Engineer: A proline in a proline-rich loop stands out at this site on a YbjN domain-containing protein from Chloroflexota, with aspartates and an exposed sheet nearby. The binder is a 79-residue minibinder.

Target sequence: MDIGVYFDRFGWAYTAPEPNLWHSTFFTESEEEFDLYVMRVEDWVHFAVTPFLPPIPEAQQARIHSALLRLNQQMRLVRFALDGDGDVSLLADAPLQRLNEAYFAQIIEAFVFYADRLAGELRRMAFDAHYASPLI

Starting binder: DDDDEADDVAIAAYAERKLREYREYYGDDLEVASVERTTRNGLLGVRIRFRDASSGGDSDDDAVAAVWMPLAIIRFLAQ

A model of the two together, with the target as the first chain:
């Protein structure tokens, strides 16, 4: 299995700075840039778009975290999560032997779709306590 | 030591990029509180903590934000 081949076939530039680690960037339609990394650990492939949001002010954390959990219920292939510092990431995981070109592409398309649709809304909610998103 | 110096330069550049980005949200008093090499899931990375200078704290425990990035990616971004 060579994740680089999947990136090539999807048409995204990438780097492989260490064994089992791949990095790419993508832009949303609002031209916000996101870092994607993909890491193979044993029989799993981990995908992370991180950071997904700027750090959330403490006063807004409960509101934003609740929104992320509600969004997770509606989302496919990818999910929001908090890392060890409480920062928001968008994650996906696939068993190594089940990953193929089509599945890889579906995961990447999901990252782009949700980044396009949700990142700006979540940032606005985090930094404007009165903002209510029509999408969340 | 030359590798360590290059890594320190790359880490500082990455931290400055994120600081400029996060100041758009937190204001101009945001500053880097600490830079620490840490490992997550067997991968060496860098944890960068930020604090609001107007809050009066100087320690990592006063951080209002943090970000972590694999060191290998930070090195690549510096090229």
């Amino acid at each position: 299995m060579d994740i680089g081949v999947y990136f090539d076939r999807f048409g995204w530039a990438y780097t492989a700075p260490e064994p089992n680690l791949w990095h790419s960037t993508f832009f949303t339609e609002s031209e916000e840039e996101f870092d994607l990394y993909v890491m193979r650990v044993e029989d799993w492939v981990h995908f992370a778009v991180t950071p997904f949001l700027p750090p959330i002010p403490e006063a807004q954390q409960a509101r934003i975290h609740s929104a992320l959990l509600r969004l997770n219920q509606q989302m496919r292939l990818v999910r929001f999560a908090l890392d060890g510092d409480g920062d928001v990431s968008l994650l996906a995981d696939a068993p190594l032997q089940r990953l193929n070109e089509a599945y890889f592409a579906q995961i990447i398309e999901a990252f782009v779709f949700y980044a396009d649709r949700l990142a700006g809304e979540l940032r606005r909610m985090a930094f404007d306590a009165h903002y209510a998103s029509p999408l969340i | 030591d030359d590798d360590d110096e290059a890594d320190d330069v790359a880490i500082a550049a990455y931290a400055e990029r994120k600081l400029r980005e996060y100041r758009e949200y937190y204001g101009d008093d945001l500053e880097v509180a600490s830079v620490e090499r840490t490992t997550r899931n067997g991968l060496l990375g860098v944890r960068i903590r930020f604090r609001d200078a107007s809050s009066g704290g100087d320690s990592d425990d006063d951080a209002v934000a943090a970000v972590w990035m694999p060191l290998a990616i930070i090195r690549f971004l510096a090229q």

Analyst: All structures and outcomes here come from computation, not experiment.

Engineer: Binder R47, on strand 2, forms a salt bridge with target D85, while L77, on helix 2, grazes target H23. Is R47W/L77Q predicted to weaken or strengthen the grip?

Analyst: Weaken it, so the starting design remains the current lead. The variant has no reliable pose. Losing the charge pair may matter, but the edits cannot be separated.

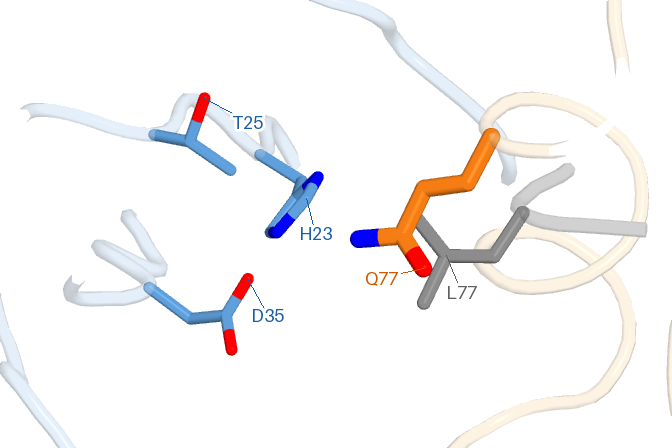
L77Q beside target H23, T25 and D35, with the old side chain gray, the new one orange and target residues blue. These views use one predicted model apiece and draw its polar contacts as dashes; only those that persist from model to model count as bonds in the text.

Engineer: Y26, on binder helix 1, hydrogen-bonds to the backbone of target P55 and rests on F127. Does Y26W retain less predicted affinity than the current lead?

Analyst: No, it holds far more and becomes the current lead. Tryptophan keeps both interactions and also packs against target P55, I56 and P57. Its broader ring probably covers this nonpolar loop better. Elsewhere, binder R49 pairs with target D85 and binder F50 meets P55, while binder R17 loses its salt bridge to target E33.

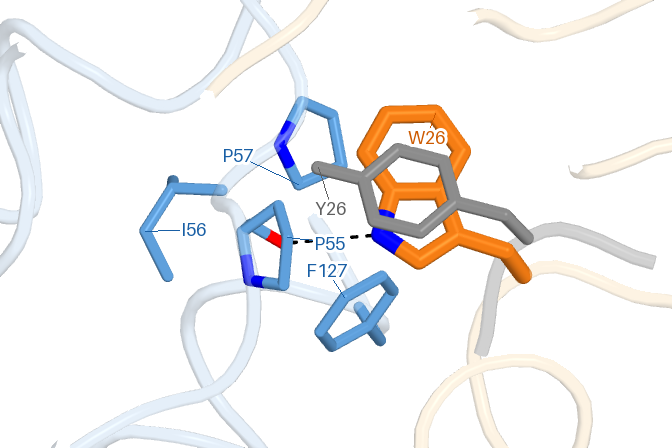
Y26W with target P55, I56, P57 and F127.

Engineer: That F50, on binder strand 2, now lies against target P55. Is F50P a stronger or weaker binder in the model?

Analyst: Much weaker, with no dependable placement. Proline removes the aromatic ring and a backbone hydrogen-bond donor, so it may disrupt the strand as well as the contact.

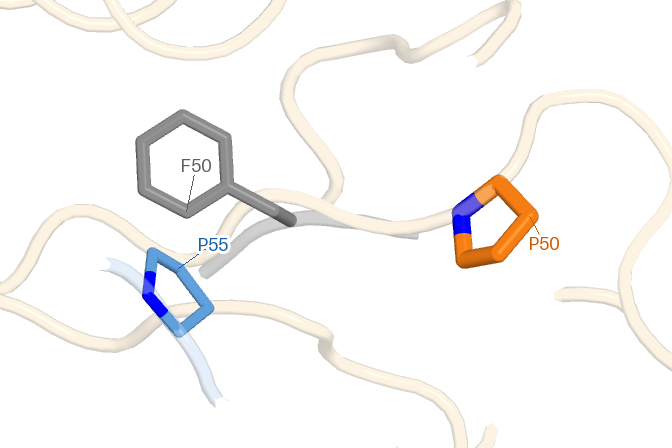
F50P near target P55, with the variant overlaid on the earlier design's pose.

Engineer: Binder A65, in a loop, touches target P55, and A72, on helix 2, touches target P17 and E18. Does A65R/A72K improve predicted binding?

Analyst: No, it is a large regression, and the pose is uncertain. Long charged chains may fit poorly where alanines sat against prolines, though either edit could be responsible.

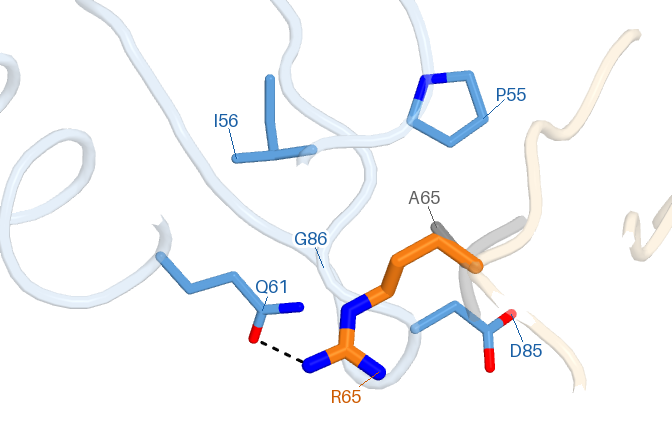
A65R with target P55, I56, Q61, D85 and G86.

Engineer: Binder N41, in a loop, brushes target M39, and V67, on strand 3, sits on target P51. Tag the prediction for N41R/V67I: better, worse or tie.

Analyst: Better, and both edits carry forward. The arginine lies against target M39 and H46, while the isoleucine stays on P51. The added packing may outweigh the arginine's closeness to positively charged target R79, but neither edit can take sole credit.

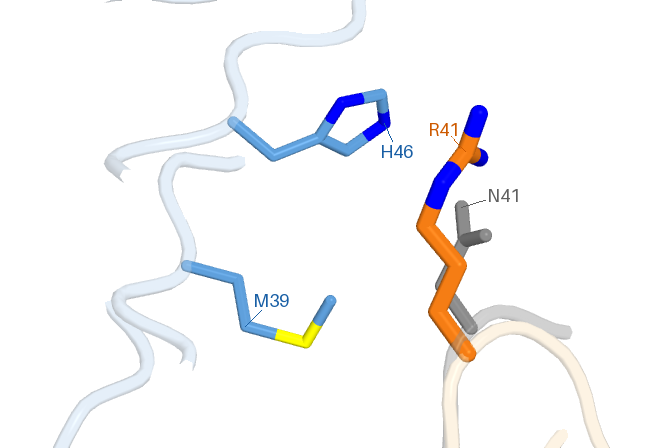
N41R with target M39 and H46.

Engineer: Binder R49, on strand 2, pairs with target D85, and I73, on helix 2, contacts target L21, H23 and Y37. Does R49L/I73V raise, lower or preserve computed binding?

Analyst: It roughly preserves it, and the current lead stays. Leucine finds no lasting contact, and valine keeps only H23. Binder I67 gains target D87, but other contacts go, including binder R40's salt bridge to D87. The contacts do not explain why these losses cost so little.

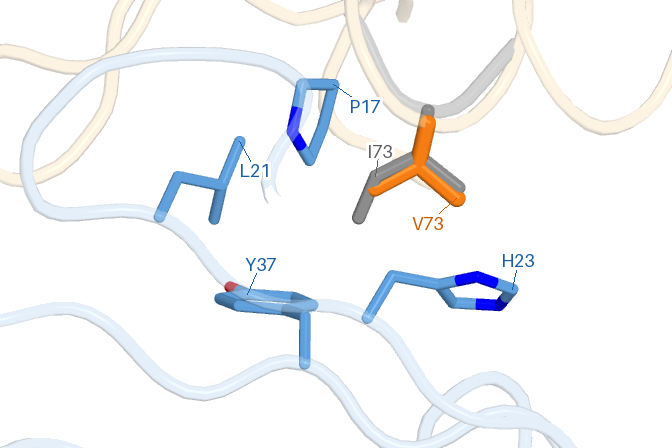
I73V with target P17, L21, H23 and Y37.

Engineer: Binder A66, in a loop, rests on target D85, and F76, on helix 2, on target T15 and H23. What does A66G/F76V do to the predicted grip?

Analyst: It strengthens it, making this the current lead. Glycine only skims target D85 and D87, and valine keeps T15 while trading H23 for P17. Smaller residues may let the surfaces settle together, though their separate contributions are unknown.

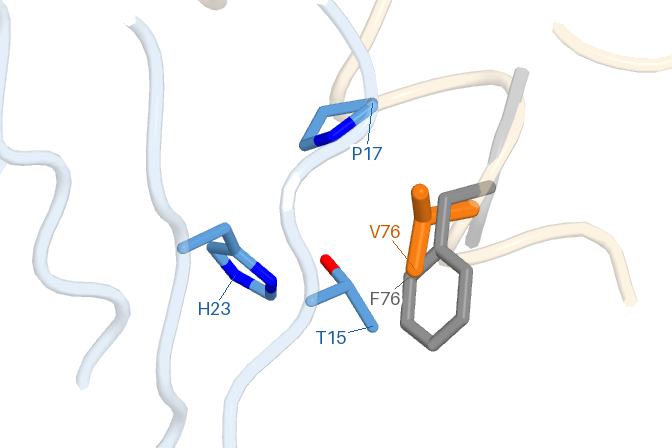
F76V with target T15, P17 and H23.

Engineer: Binder F50 touches target P55, and I73 covers target L21, H23 and Y37. Is F50Y/I73E expected to retain less affinity?

Analyst: Yes, far less. Tyrosine stays on P55, while glutamate hydrogen-bonds to H23 but leaves L21 and Y37. Binder W26 also loses its hydrogen bond to the target backbone. A charge on this largely nonpolar patch is a plausible cause.

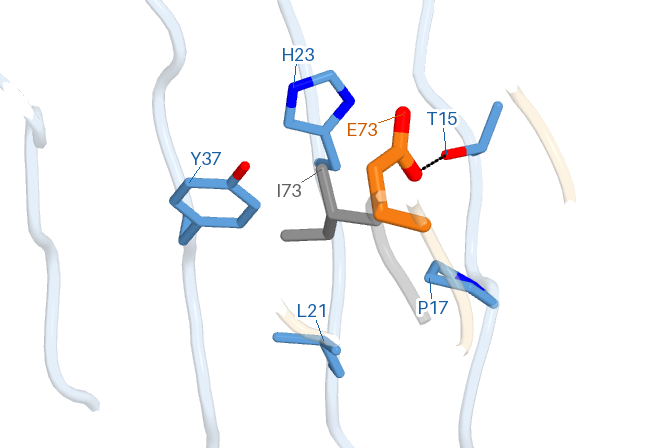
I73E with target T15, P17, L21, H23 and Y37.

Engineer: W68 and P70, on binder strand 3, both lean on target Y37. Is W68S/P70A predicted to be stronger or weaker?

Analyst: Far weaker. Serine makes a backbone hydrogen bond to target D87, and alanine holds no consistent contact. Binder R40 also loses its salt bridges to target D83 and D87. Removing both rings from Y37 probably costs more than the new bond returns.

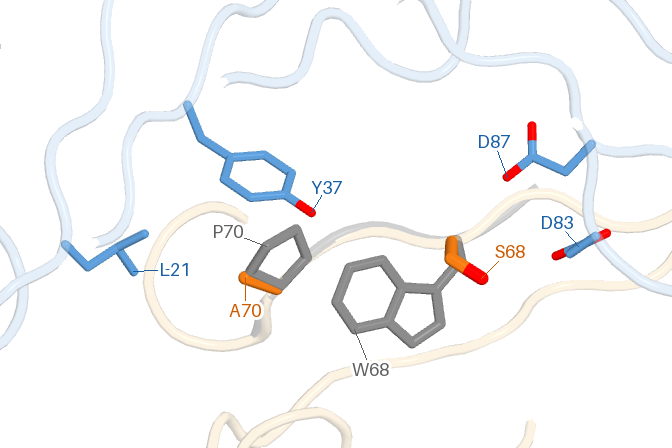
W68S/P70A with target L21, Y37, D83 and D87.

Engineer: Binder R41 lies on target M39 and H46, hydrogen-bonding to the histidine, while G66 skims target D85 and D87. Is R41T/G66R a predicted improvement?

Analyst: No, a large step back. Threonine hardly reaches M39. The new arginine forms a salt bridge with D85 and hydrogen-bonds to its backbone, but binder R49 loses its own bridge there, and binder F50 leaves target P55. It may merely replace one partner of D85 while the packing at binder position 41 disappears.

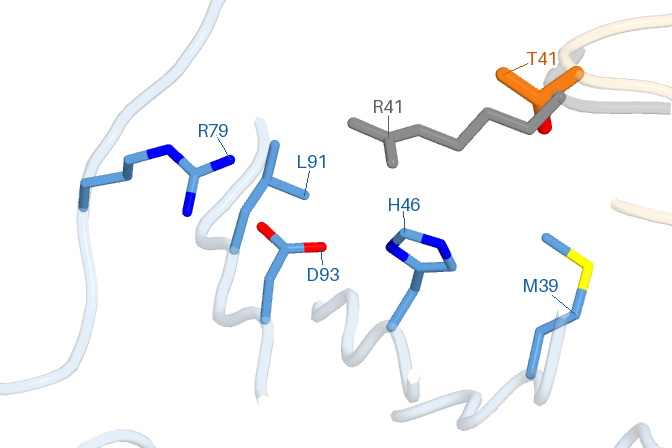
R41T with target M39, H46, R79, L91 and D93.

Engineer: Binder P70 sits on target Y37, and I73 on target L21, H23 and Y37. Better, worse or tie for P70L/I73Y in the model?

Analyst: Worse, by a wide margin. Leucine contacts L21 and Y37, while tyrosine touches H23 and hydrogen-bonds to target D35. Binder R47 gains a salt bridge to target D83, yet binder V76 loses target T15 and P17. The extra bulk may lift helix 2 away.

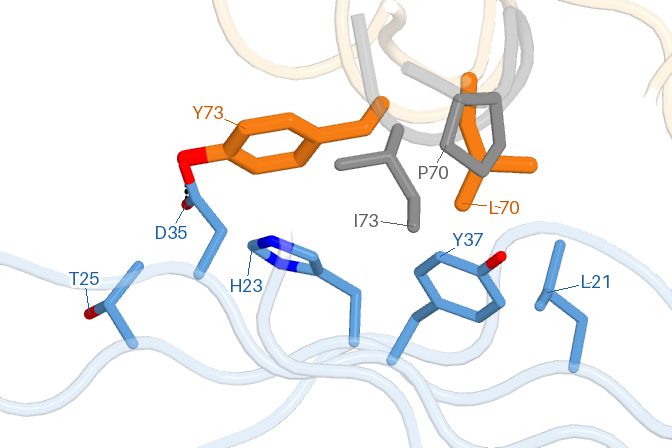
P70L/I73Y with target L21, H23, T25, D35 and Y37.

Engineer: Y25, on binder helix 1, contacts target P54, R123 and F127 and hydrogen-bonds to R123. Binder R41 holds target M39 and H46. Does Y25G/R41K raise, lower or preserve predicted binding?

Analyst: It lowers it sharply, and the binder adopts a different pose. Glycine only grazes target R117, P134 and L135, and lysine lands on target F27. Losing the tyrosine may release an anchor, but the lysine could contribute too.

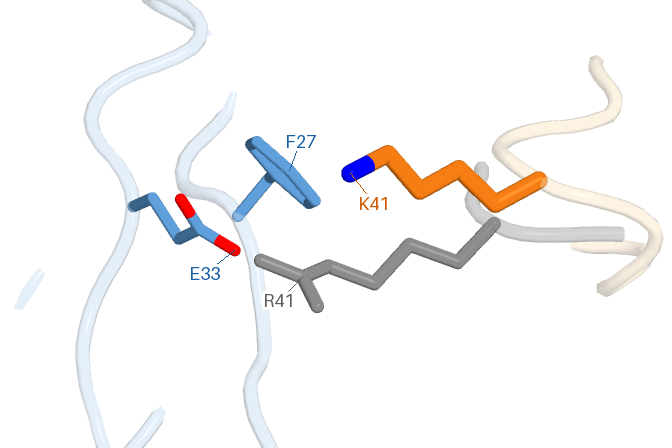
R41K with target F27 and E33, the old binder overlaid on the new pose.

Engineer: Binder V64, in a loop, just reaches target P55, and I73 spans target L21, H23 and Y37. Does V64A/I73V weaken or strengthen the modelled grip?

Analyst: Neither, so the current lead stands. Alanine still brushes P55, valine again keeps only H23, and binder I67 picks up P55. This second tie involving I73V suggests that a smaller nonpolar residue is tolerated there.

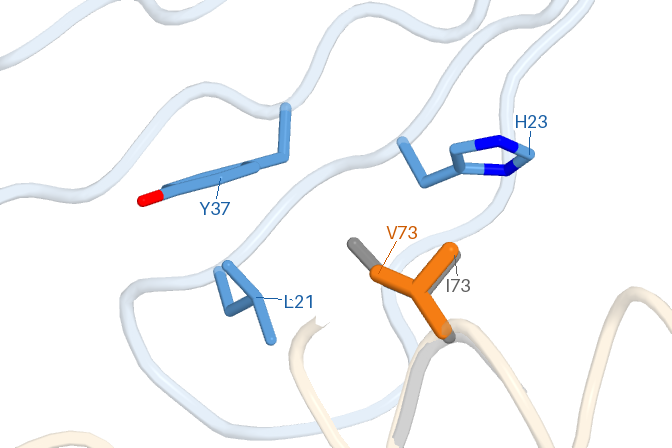
I73V with target L21, H23 and Y37.

Engineer: Binder R47 packs and pairs with target D85, and I73 meets target L21, H23 and Y37. Does R47V/I73F retain less predicted affinity?

Analyst: Yes, much less. Valine touches D85 without a salt bridge, and phenylalanine keeps H23 and Y37 but loses L21. Binder R41 stops packing on target H46, and binder V76 leaves target T15. A lost polar partner for D85, crowding by the ring, or both could explain it.

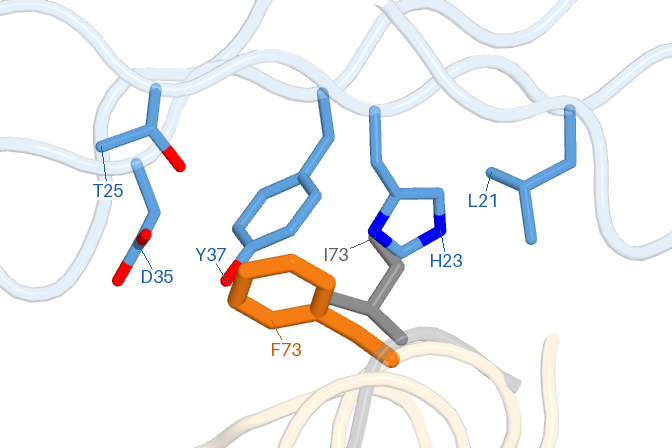
I73F with target L21, H23, T25, D35 and Y37.

Engineer: What about R47H alone, replacing that same binder salt bridge to target D85? Is it predicted stronger or weaker?

Analyst: Neither, about on par, and it is not kept. Histidine rests against D85 and hydrogen-bonds to it. A hydrogen bond apparently can stand in for the charge pair.

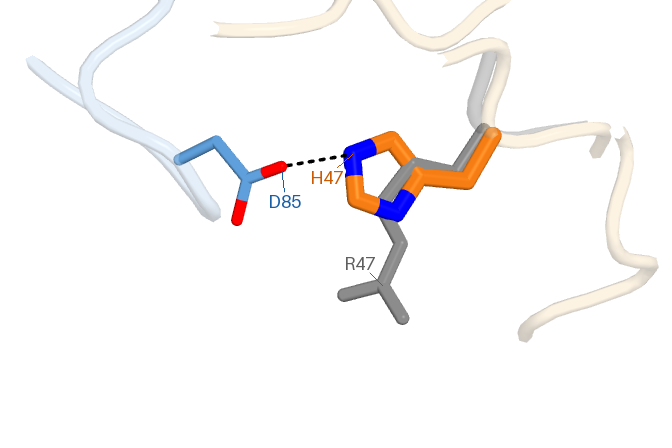
R47H with target D85.

Engineer: Binder F50 contacts target P55, and I67 contacts target P51. Does F50Y/I67N represent a computed improvement?

Analyst: No, it is neither better nor worse, and the current lead holds. Tyrosine keeps P55, and asparagine touches P51 and target D87. Binder M69 shifts from target D35 to T50, and binder R40 loses its bridge to D87. Since F50Y is tolerated here, I73E looks the likelier cause of the F50Y/I73E loss.

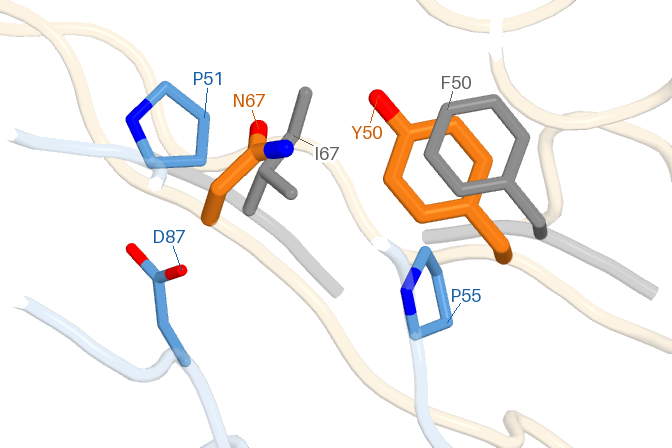
F50Y/I67N with target P51, P55 and D87.

Engineer: Binder A65 now lies only loosely against target P55, Q61, D85 and G86. How would you tag the prediction for A65V?

Analyst: A tie, so it is not adopted. Valine packs against P55, but this modest addition seems to bring no net benefit.

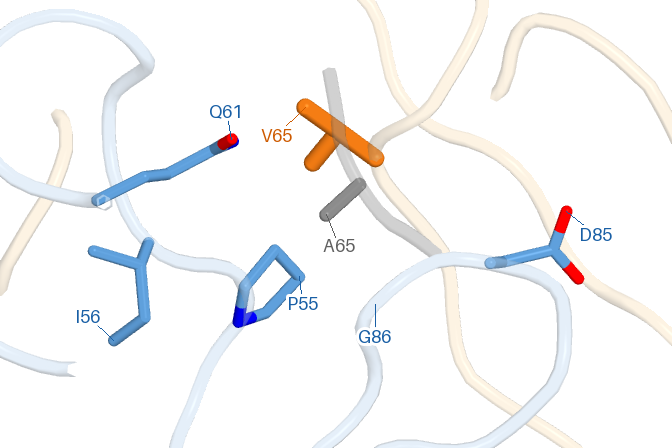
A65V with target P55, I56, Q61, D85 and G86.

Engineer: Which design comes out best overall?

Analyst: The one carrying Y26W/N41R/A66G/V67I/F76V. It is predicted to bind far better than the start, with a confidently modelled interface.

Final binder: DDDDEADDVAIAAYAERKLREYREYWGDDLEVASVERTTRRGLLGVRIRFRDASSGGDSDDDAVAGIWMPLAIIRVLAQ

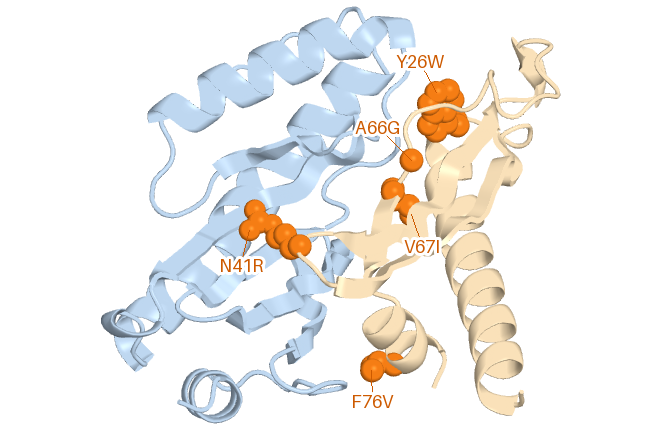
The whole final complex, with the target pale blue, the binder pale orange and side chains that differ from the start as orange spheres.

Engineer: What does this target want from a binder?

Analyst: The predictions favor aromatic side chains around target P54 through P57 and F127, supplied by binder Y22, Y25, F50 and especially W26, the only edit to bring a gain on its own. Target D83, D85 and D87 suit polar partners: binder R40, R47 and R49 provide salt bridges, though histidine serves at 47 and R49 appears dispensable.

On the target's sheet, the predictions favor binder R41 against M39 and H46, L43 against L21 and M39, and W68 and P70 against Y37. Compact residues suit binder helix 2, with alanine at 72, isoleucine or valine at 73 and valine at 76. Glycine at 66 belongs to the best design, while 64, 65 and 67 allow some variation.

The predictions argue against proline at binder position 50. Less certainly, because the edits came in pairs, they disfavor glutamate or aromatics at 73, nonpolar residues at 47, long charged chains at 65, 66 or 72, and replacing Y25, R41, W68 or P70.